Q: What are the target and the starting antibody?

A: The target is a DnaD domain-containing protein from Paenibacillus: MERLIKSIDISDQLGLHGELGIEALRTIKDNRDQLNIDESVKEHMIWYYFTKQDWSDSILAEVIKIYEQNSYIALESTVVSALKQGNVEEHQIEIIRRAFNKKEIVKQIGKWLERNQKEI

The starting binder is an antibody Fv: VH: QVQLQESGPGLVKPSQTLSLTCTVSGGYDDDKVLLYSWIRQPPGKGLEWIGVIFDFGSTFYSPSLKSRVSISWDTSKNQFSLKLSSVTPADTAVYYCARGELLGKALFIDYWGQGTMVTVSS VL: QSALTQPPSVSGTPGQSVTISCAGANNNVGDLDDVSWYQQLPGTAPKLMIYKVSTRPSGIPDRFSGSKSGNTASLTISGLQAEDEADYYCASLGLLPNYVFGTGTKLTVL

In silico complex, binder last:
Amino acid sequence: MERLIKSIDISDQLGLHGELGIEALRTIKDNRDQLNIDESVKEHMIWYYFTKQDWSDSILAEVIKIYEQNSYIALESTVVSALKQGNVEEHQIEIIRRAFNKKEIVKQIGKWLERNQKEI
Amino acid sequence: QVQLQESGPGLVKPSQTLSLTCTVSGGYDDDKVLLYSWIRQPPGKGLEWIGVIFDFGSTFYSPSLKSRVSISWDTSKNQFSLKLSSVTPADTAVYYCARGELLGKALFIDYWGQGTMVTVSS
Amino acid sequence: QSALTQPPSVSGTPGQSVTISCAGANNNVGDLDDVSWYQQLPGTAPKLMIYKVSTRPSGIPDRFSGSKSGNTASLTISGLQAEDEADYYCASLGLLPNYVFGTGTKLTVL
Repeated sequence: MERLIKSIDISDQLGLHGELGIEALRTIKDNRDQLNIDESVKEHMIWYYFTKQDWSDSILAEVIKIYEQNSYIALESTVVSALKQGNVEEHQIEIIRRAFNKKEIVKQIGKWLERNQKEI
Repeated sequence: QVQLQESGPGLVKPSQTLSLTCTVSGGYDDDKVLLYSWIRQPPGKGLEWIGVIFDFGSTFYSPSLKSRVSISWDTSKNQFSLKLSSVTPADTAVYYCARGELLGKALFIDYWGQGTMVTVSS
Repeated sequence: QSALTQPPSVSGTPGQSVTISCAGANNNVGDLDDVSWYQQLPGTAPKLMIYKVSTRPSGIPDRFSGSKSGNTASLTISGLQAEDEADYYCASLGLLPNYVFGTGTKLTVL
């Protein structure tokens, strides 16, 4: 915990932006419930971490887990972005539908299906 | 042909709330991840990001301003607003509204308003 | 205090090339894959010149080019013209604040 807080301070002092170092961000994400840091700051850091990842089944699974456990609304933005940018695969659609009941996500699933069903 | 226009008072007294509105016209594309931002520039200084609202309502604010800032969207009028409370002369700046896009892993700001000068003085 | 450091000023003569650097602090900003560049003519709003390191929006002359190497992004202006005299800012999606502008560079055309 103290080492993690010092890592954040060092990154800020060094003027790091856009990338703290993947280990620091992953460590913050994995230890989020044990960190005595402002919840909105943790939410932004975790959103940033996922924004910088290549979309995959494992990333989707982690996003859902954290969204459900920590109620980080910013992760809805991660899913909306994946749907809009064409990163989502067909087998992920039902997974997303079950995990998110947000009006915007439901709308974007519909648009994704329309684009991809017309191709078929 | 995206156009953004700031509106609001040019003079605000210390301790009051600065309130600005940006009217957005043209260029909406629901297939893009669009965002709307406020940026300010104190006289003779560089650009300072204030915050952003995504077209689906999520907001992010500069940590240095987060306790005093609110950005909101009015979907019925294609407008978004800045409220900055408890202003001091240090908040004197040109305020820009802008539209950006998150494309993959990159955020960029492709359309800017002309800017409006706000002076905080008694 | 910006995480993106630019030289305060650069100068060049018409027809030459100039390069403006944008350095992230240390190697933790090493990929800089999302750097954008903005031109601000005197008394005007900034204008997007380059995004995603090297991509030009429609309408931007090809004499403006972007690149990166290690933790440094660069904007190069070839065939320098008097109208290029402006302030230039790099920017990148950051952790906190979420979007970070560089310290700014004043380009003077002699």

Numbering runs sequentially along each chain, and antibody residues are marked VH or VL. Every structure and every change in binding described here is a prediction, not a measurement.

Q: What does the site look like?

A: It is mostly helical. The target's Trp47 and Tyr48 offer an aromatic surface to CDR-H2 and CDR-L3, while its Lys84, Lys107, Lys111 and Arg115 face acidic residues in CDR-H1 and CDR-H2. CDR-H3 reaches target Lys52 and the neighbouring loop, which carries Asp54. Each candidate is compared with the reference, the best design up to that point, which is initially the starting antibody.

Q: What happens with VH Lys105 to Leu, in CDR-H3?

A: Computed binding goes down sharply. The lysine forms a salt bridge with target Asp54, lies against target Lys52 and hydrogen bonds to it through the backbone. With leucine, the complex cannot be modelled with confidence. A plausible reason is that a hydrocarbon side chain leaves the target's carboxylate without its partner.

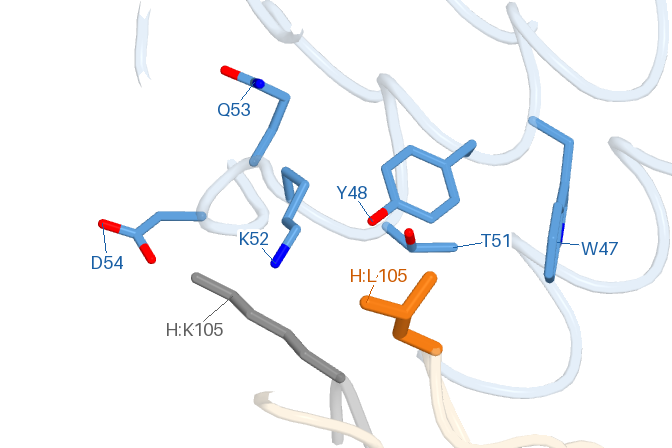
VH Lys105 to Leu near target Lys52 and Asp54, with the old side chain in gray, the new one in orange and target residues in blue. Each close-up shows one of several predicted models, with close polar atoms joined by dashes; the description keeps to bonds found in a majority of the models.

Q: And VH Phe60 to Trp, in CDR-H2?

A: This is a much poorer predicted binder. The phenylalanine sits against target His44, Trp47 and Ala74, and the candidate has no dependable placement on the target. Tryptophan is also aromatic, but its larger double ring may not fit among those residues.

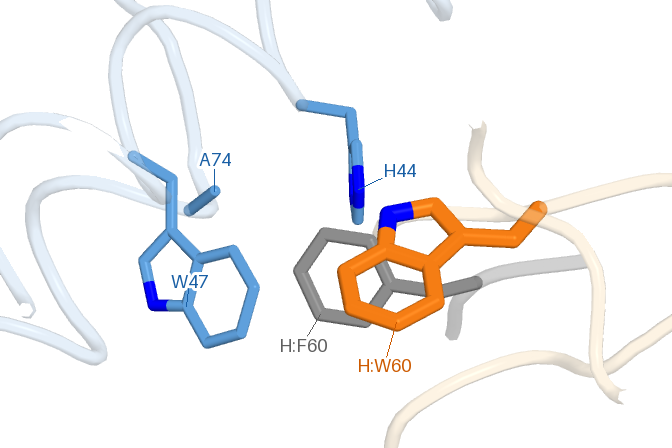
VH Phe60 to Trp, with target His44, Trp47 and Ala74.

Q: How does VH Lys32 to Tyr fare in CDR-H1?

A: It is expected to reduce affinity greatly. Lys32 hydrogen bonds to target Lys84 through its backbone, which tyrosine could in principle do too, yet the binding mode becomes uncertain. The contacts do not explain this, though the bulky ring might disturb the loop.

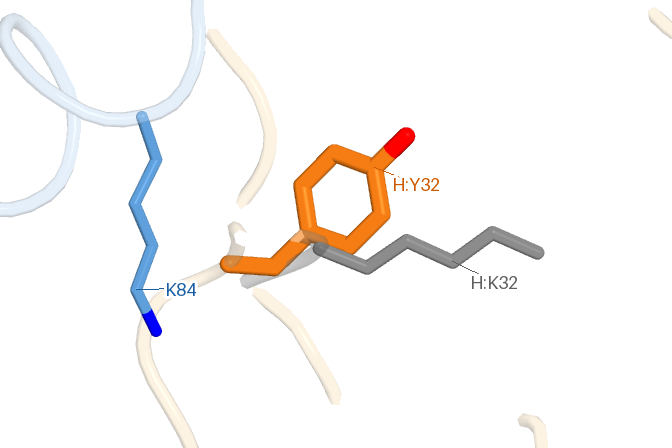
VH Lys32 to Tyr, with target Lys84.

Q: What about VL Val100 to Thr, in CDR-L3?

A: The substitution is expected to hurt. Neither side chain keeps up a contact with the target. Elsewhere, VL Leu93 gains a backbone hydrogen bond to target Tyr48, while VH Ser58 loses its hydrogen bond to target Ser77. The effect therefore seems indirect, perhaps because replacing a methyl with a hydroxyl alters how the loop is supported.

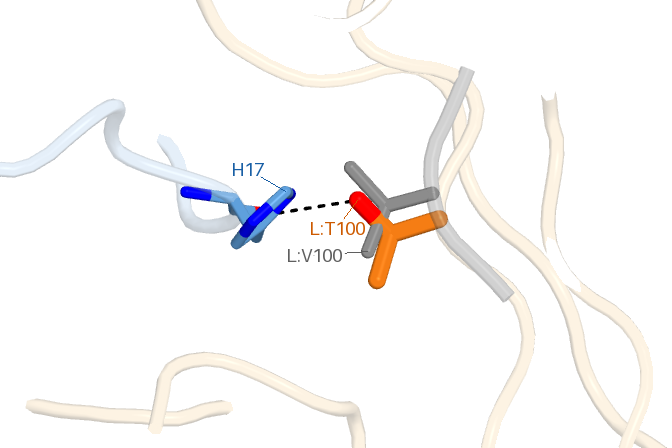
VL Val100 to Thr, with target His17.

Q: What does VH Asp30 to Lys do in CDR-H1?

A: Computed binding goes down by a large margin. The aspartate lies close to the like charge of target Glu104, but it also forms salt bridges with target Lys107 and Lys111. No trustworthy complex emerges with lysine. Any attraction to the glutamate is probably outweighed by putting a positive charge in a basic patch.

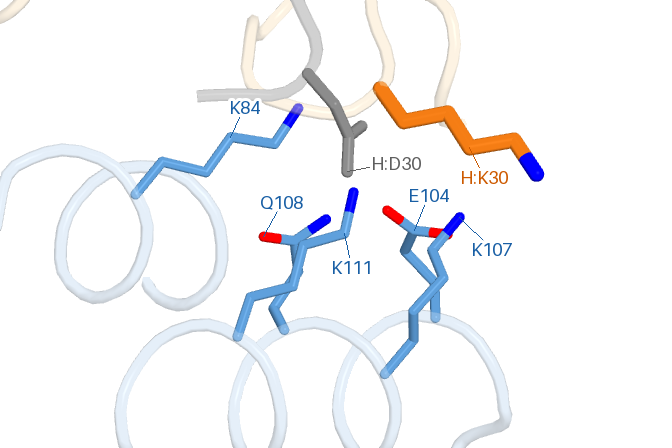
VH Asp30 to Lys, with target Lys84, Glu104, Lys107 and Lys111.

Q: And VH Lys105 to Val?

A: It is a far poorer predicted binder, again with no reliable geometry for the complex. Valine is short, branched and uncharged, so, like leucine, it cannot replace the salt bridge to target Asp54. It also offers less length to lay against target Lys52.

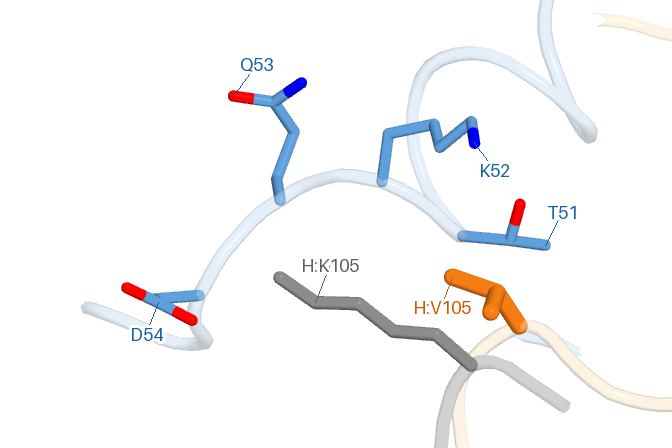
VH Lys105 to Val, with target Thr51, Lys52 and Asp54.

Q: How does VL Leu93 to Asn, in CDR-L3, compare?

A: It is expected to hurt badly. Leucine rests against target Trp47 and Tyr48, a natural match for a nonpolar side chain. With asparagine, the antibody's position is left in doubt. The amide is similar in size, but covering it with aromatic rings would likely cost hydrogen bonds to water with little return.

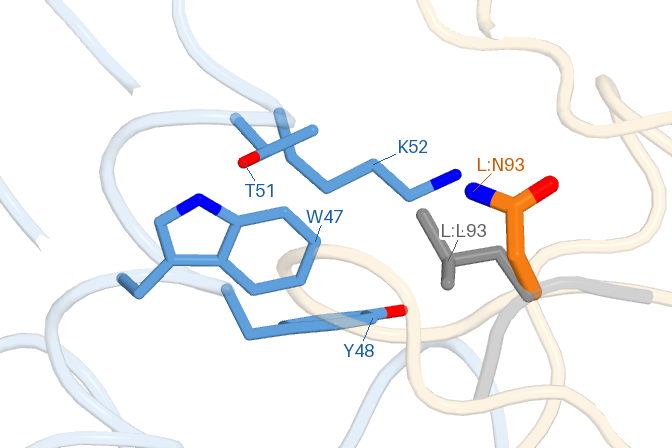
VL Leu93 to Asn, laid onto the reference pose, with target Trp47 and Tyr48.

Q: What follows from VL Asp34 to Ser, in CDR-L1?

A: Computed binding stays about level, and the reference is kept. The aspartate's salt bridge with target Lys52 gives way to a glancing contact, and VH Lys105 loses its backbone hydrogen bond to the same residue. These interactions appear to add little on balance, possibly because water can satisfy the polar groups nearly as well.

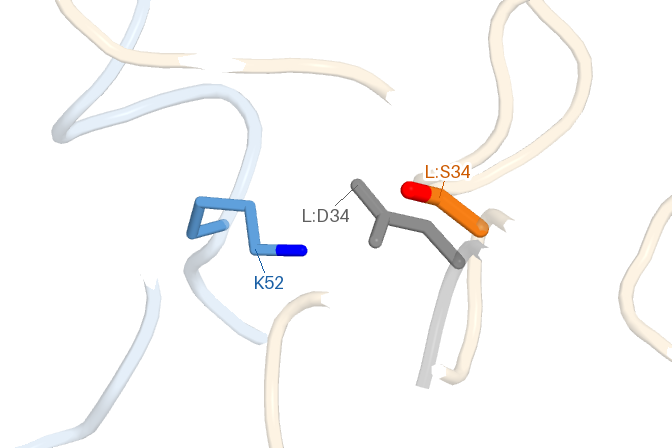
VL Asp34 to Ser, with target Lys52.

Q: And VL Asp34 to Asn?

A: Expected affinity is essentially unchanged, so this is not carried forward either. Asparagine makes no lasting target contact, and VH Lys105 again loses its backbone bond to target Lys52. The antibody settles differently: VL Leu93 meets target Thr51, VL Leu96 meets target His44, and VL Asn98 hydrogen bonds to that histidine. These gains may offset the losses, although serine already suggests that the charge is dispensable.

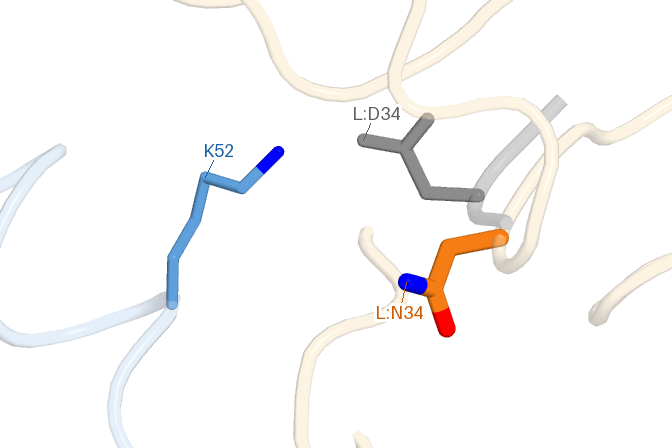
VL Asp34 to Asn, with target Lys52.

Q: What is the result of VH Lys105 to Arg?

A: Computed binding goes down steeply, and no convincing complex is predicted. Arginine keeps the positive charge, so charge alone cannot account for this position. Taken with leucine and valine, it suggests that the space by target Lys52 and Asp54 suits lysine's slender chain and compact charged tip better than a broad, flat guanidinium group.

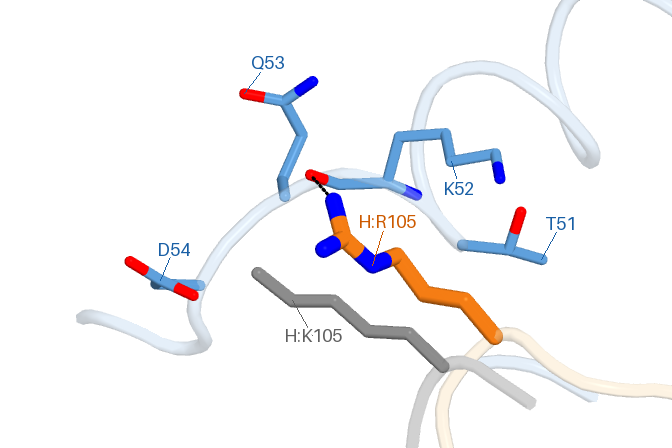
VH Lys105 to Arg, with target Lys52, Gln53 and Asp54.

Q: How about VH Asp55 to Leu, in CDR-H2?

A: This candidate is a poorer predicted binder. The salt bridge with target Lys84 disappears, and leucine finds no consistent partner. The antibody also moves, losing the backbone bond from VH Lys105 to target Lys52 and the contact between VL Leu95 and target Leu25. A nonpolar group may be ill suited here, though this substitution changes charge and shape together.

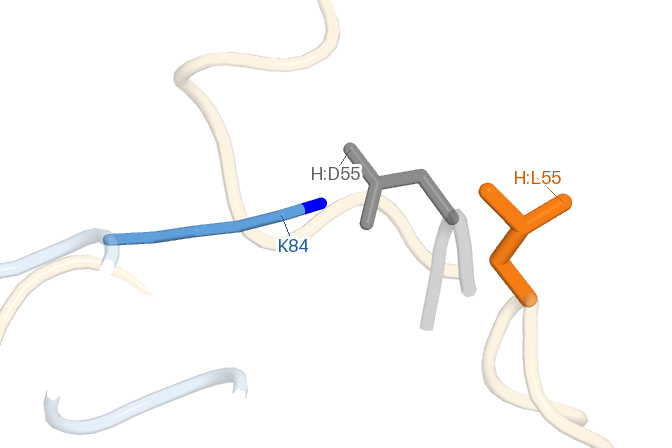
VH Asp55 to Leu, with target Lys84.

Q: What does VL Leu93 to His give?

A: It is expected to reduce affinity substantially. The model no longer settles on a credible arrangement, so no new contacts can be assigned. Histidine brings a ring, but a polar one. Together with asparagine, it suggests that target Trp47 and Tyr48 prefer a nonpolar neighbour here.

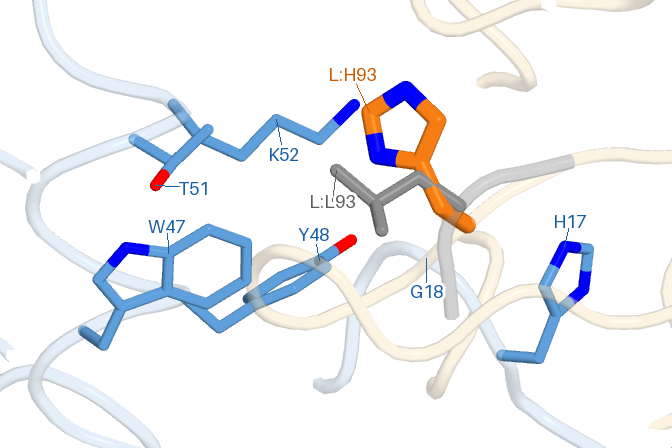
VL Leu93 to His, laid onto the reference pose, with target Trp47, Tyr48, Thr51 and Lys52.

Q: And VL Asp34 to Pro?

A: That is expected to hurt severely, and the docking becomes unreliable. Losing the salt bridge to target Lys52 is an unlikely explanation, since serine and asparagine lose it at little cost. Proline restricts the backbone and removes its amide hydrogen, so a distorted CDR-L1 is the more probable cause.

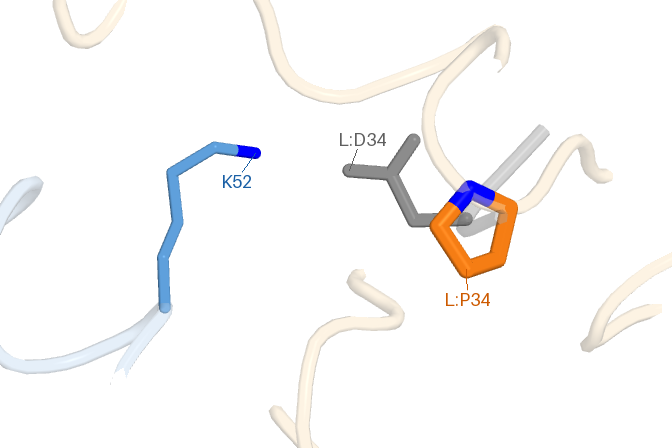
VL Asp34 to Pro, with target Lys52.

Q: What happens with VL Leu95 to Met, in CDR-L3?

A: Computed binding goes up, and this candidate becomes the reference. Leucine touches target Leu25, Met45 and Tyr48, whereas methionine keeps only Met45 and Tyr48. The antibody repositions, bringing VL Leu93 against target Lys52 and VL Leu96 against target His44, while VH Gly104 loses its backbone hydrogen bond to target Gln85. Methionine's flexible, unbranched chain may preserve the hydrophobic contact while letting the loop seat more comfortably.

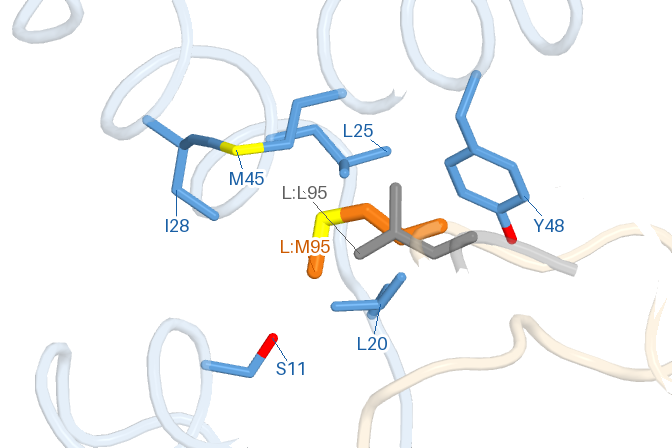
VL Leu95 to Met, with target Leu25, Met45 and Tyr48.

Q: On that background, what about VH Asp55 to Asn?

A: It is expected to enhance affinity, so the new reference carries both VL Met95 and VH Asn55. The salt bridge is gone, and asparagine only grazes target Lys84. The neighbouring VH Phe56 now lies against that lysine, while VL Leu93 loses touch with target Lys52. Leucine at VH position 55 also removes the charge but is expected to hurt, albeit on the earlier background. The inference is that a small polar side chain suits this position, and that the new Phe56 contact may repay the lost ion pair.

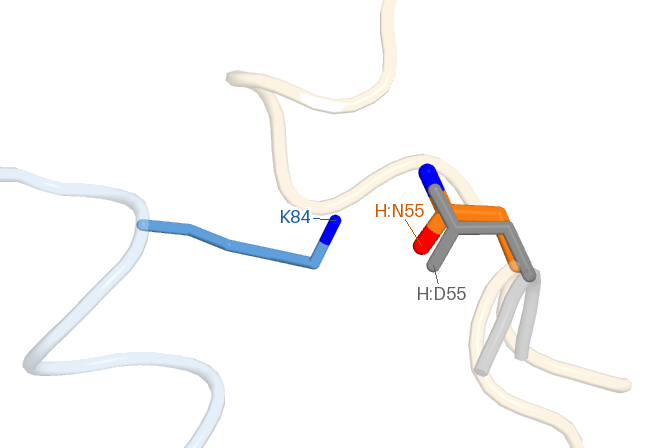
VH Asp55 to Asn, with target Lys84.

Q: How does VL Leu96 to Pro fare in CDR-L3?

A: It is a much poorer predicted binder than the reference. Leucine lies against target Val41 and His44, but proline holds no persistent contact. As the antibody changes position, VH Phe60 leaves target Ala74, VH Tyr61 loses a backbone hydrogen bond to target His44, and VH Lys105 no longer rests against target Asp54. Shorter reach and a constrained backbone may together unsettle the wider interface.

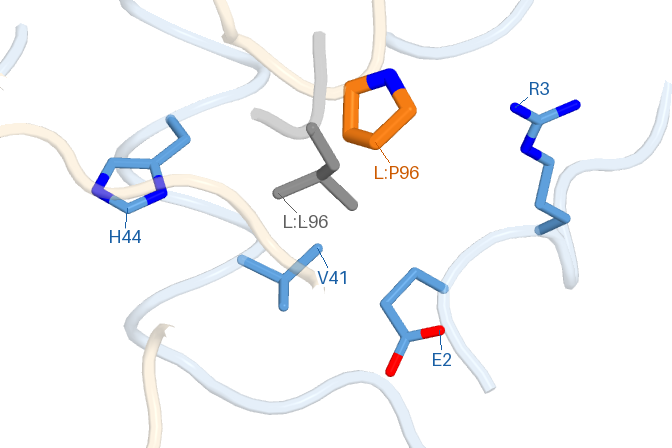
VL Leu96 to Pro, with target Val41 and His44.

Q: And VH Gly104 to Asn, in CDR-H3?

A: Computed binding goes down a long way. Glycine only brushes target Thr51 and Gln85, whereas asparagine makes a backbone hydrogen bond to Gln85. However, the complex rearranges, losing the close contacts of VH Phe56 with target Lys84 and VH Lys105 with target Asp54, along with the backbone bond from VH Tyr61 to target His44. Glycine's small size or backbone freedom probably matters more than the added bond.

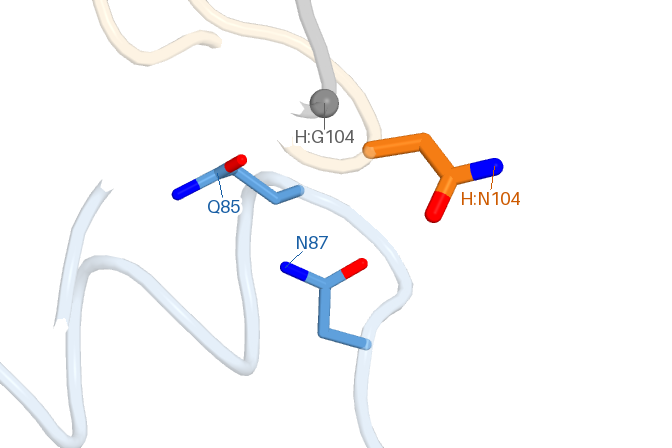
VH Gly104 to Asn, with target Gln85 and Asn87.

Q: Which design is best overall?

A: The one combining VL Leu95 to Met with VH Asp55 to Asn. It is a far better predicted binder than the start, and its interface is modelled with confidence.

Its sequences are: VH: QVQLQESGPGLVKPSQTLSLTCTVSGGYDDDKVLLYSWIRQPPGKGLEWIGVIFNFGSTFYSPSLKSRVSISWDTSKNQFSLKLSSVTPADTAVYYCARGELLGKALFIDYWGQGTMVTVSS VL: QSALTQPPSVSGTPGQSVTISCAGANNNVGDLDDVSWYQQLPGTAPKLMIYKVSTRPSGIPDRFSGSKSGNTASLTISGLQAEDEADYYCASLGMLPNYVFGTGTKLTVL

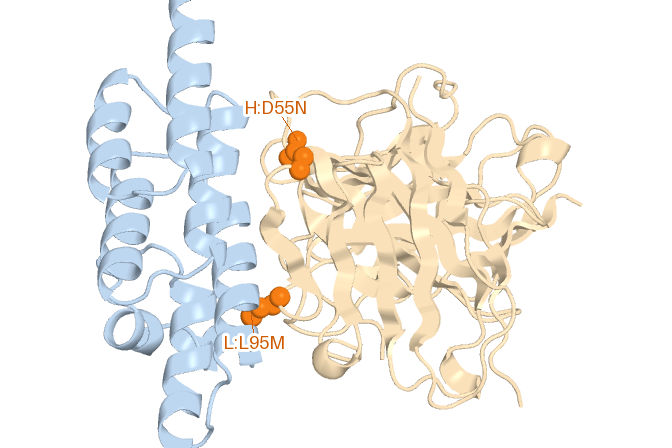
The whole final complex, with the target in pale blue, the antibody in pale orange and the side chains that differ from the start as orange spheres.

Q: What does this target want from a binder?

A: The predictions favor hydrophobic side chains of the right shape along the helix bearing target Val41, His44, Met45, Trp47 and Tyr48. These are leucine at VL 93 and 96, methionine at VL 95 and phenylalanine at VH 60. VH Phe54, Phe56 and Val33 add further nonpolar contacts in the model, though they are not varied.

Charge is favored at particular places. VH Asp30, with the unvaried VH Asp31 beside it, faces the target's basic patch of Lys84, Lys107, Lys111 and Arg115. Opposite target Asp54, VH 105 calls for lysine specifically. Other salt bridges look optional: VL 34 accepts serine or asparagine, and VH 55 does better with asparagine.

The predictions argue against polar residues at VL 93, tryptophan at VH 60, a reversed charge at VH 30, leucine at VH 55 and proline at VL 34 or 96. They also favor keeping VH Lys32, VH Gly104 and VL Val100, whose side chains do little directly at the interface but may help the loops hold their shape.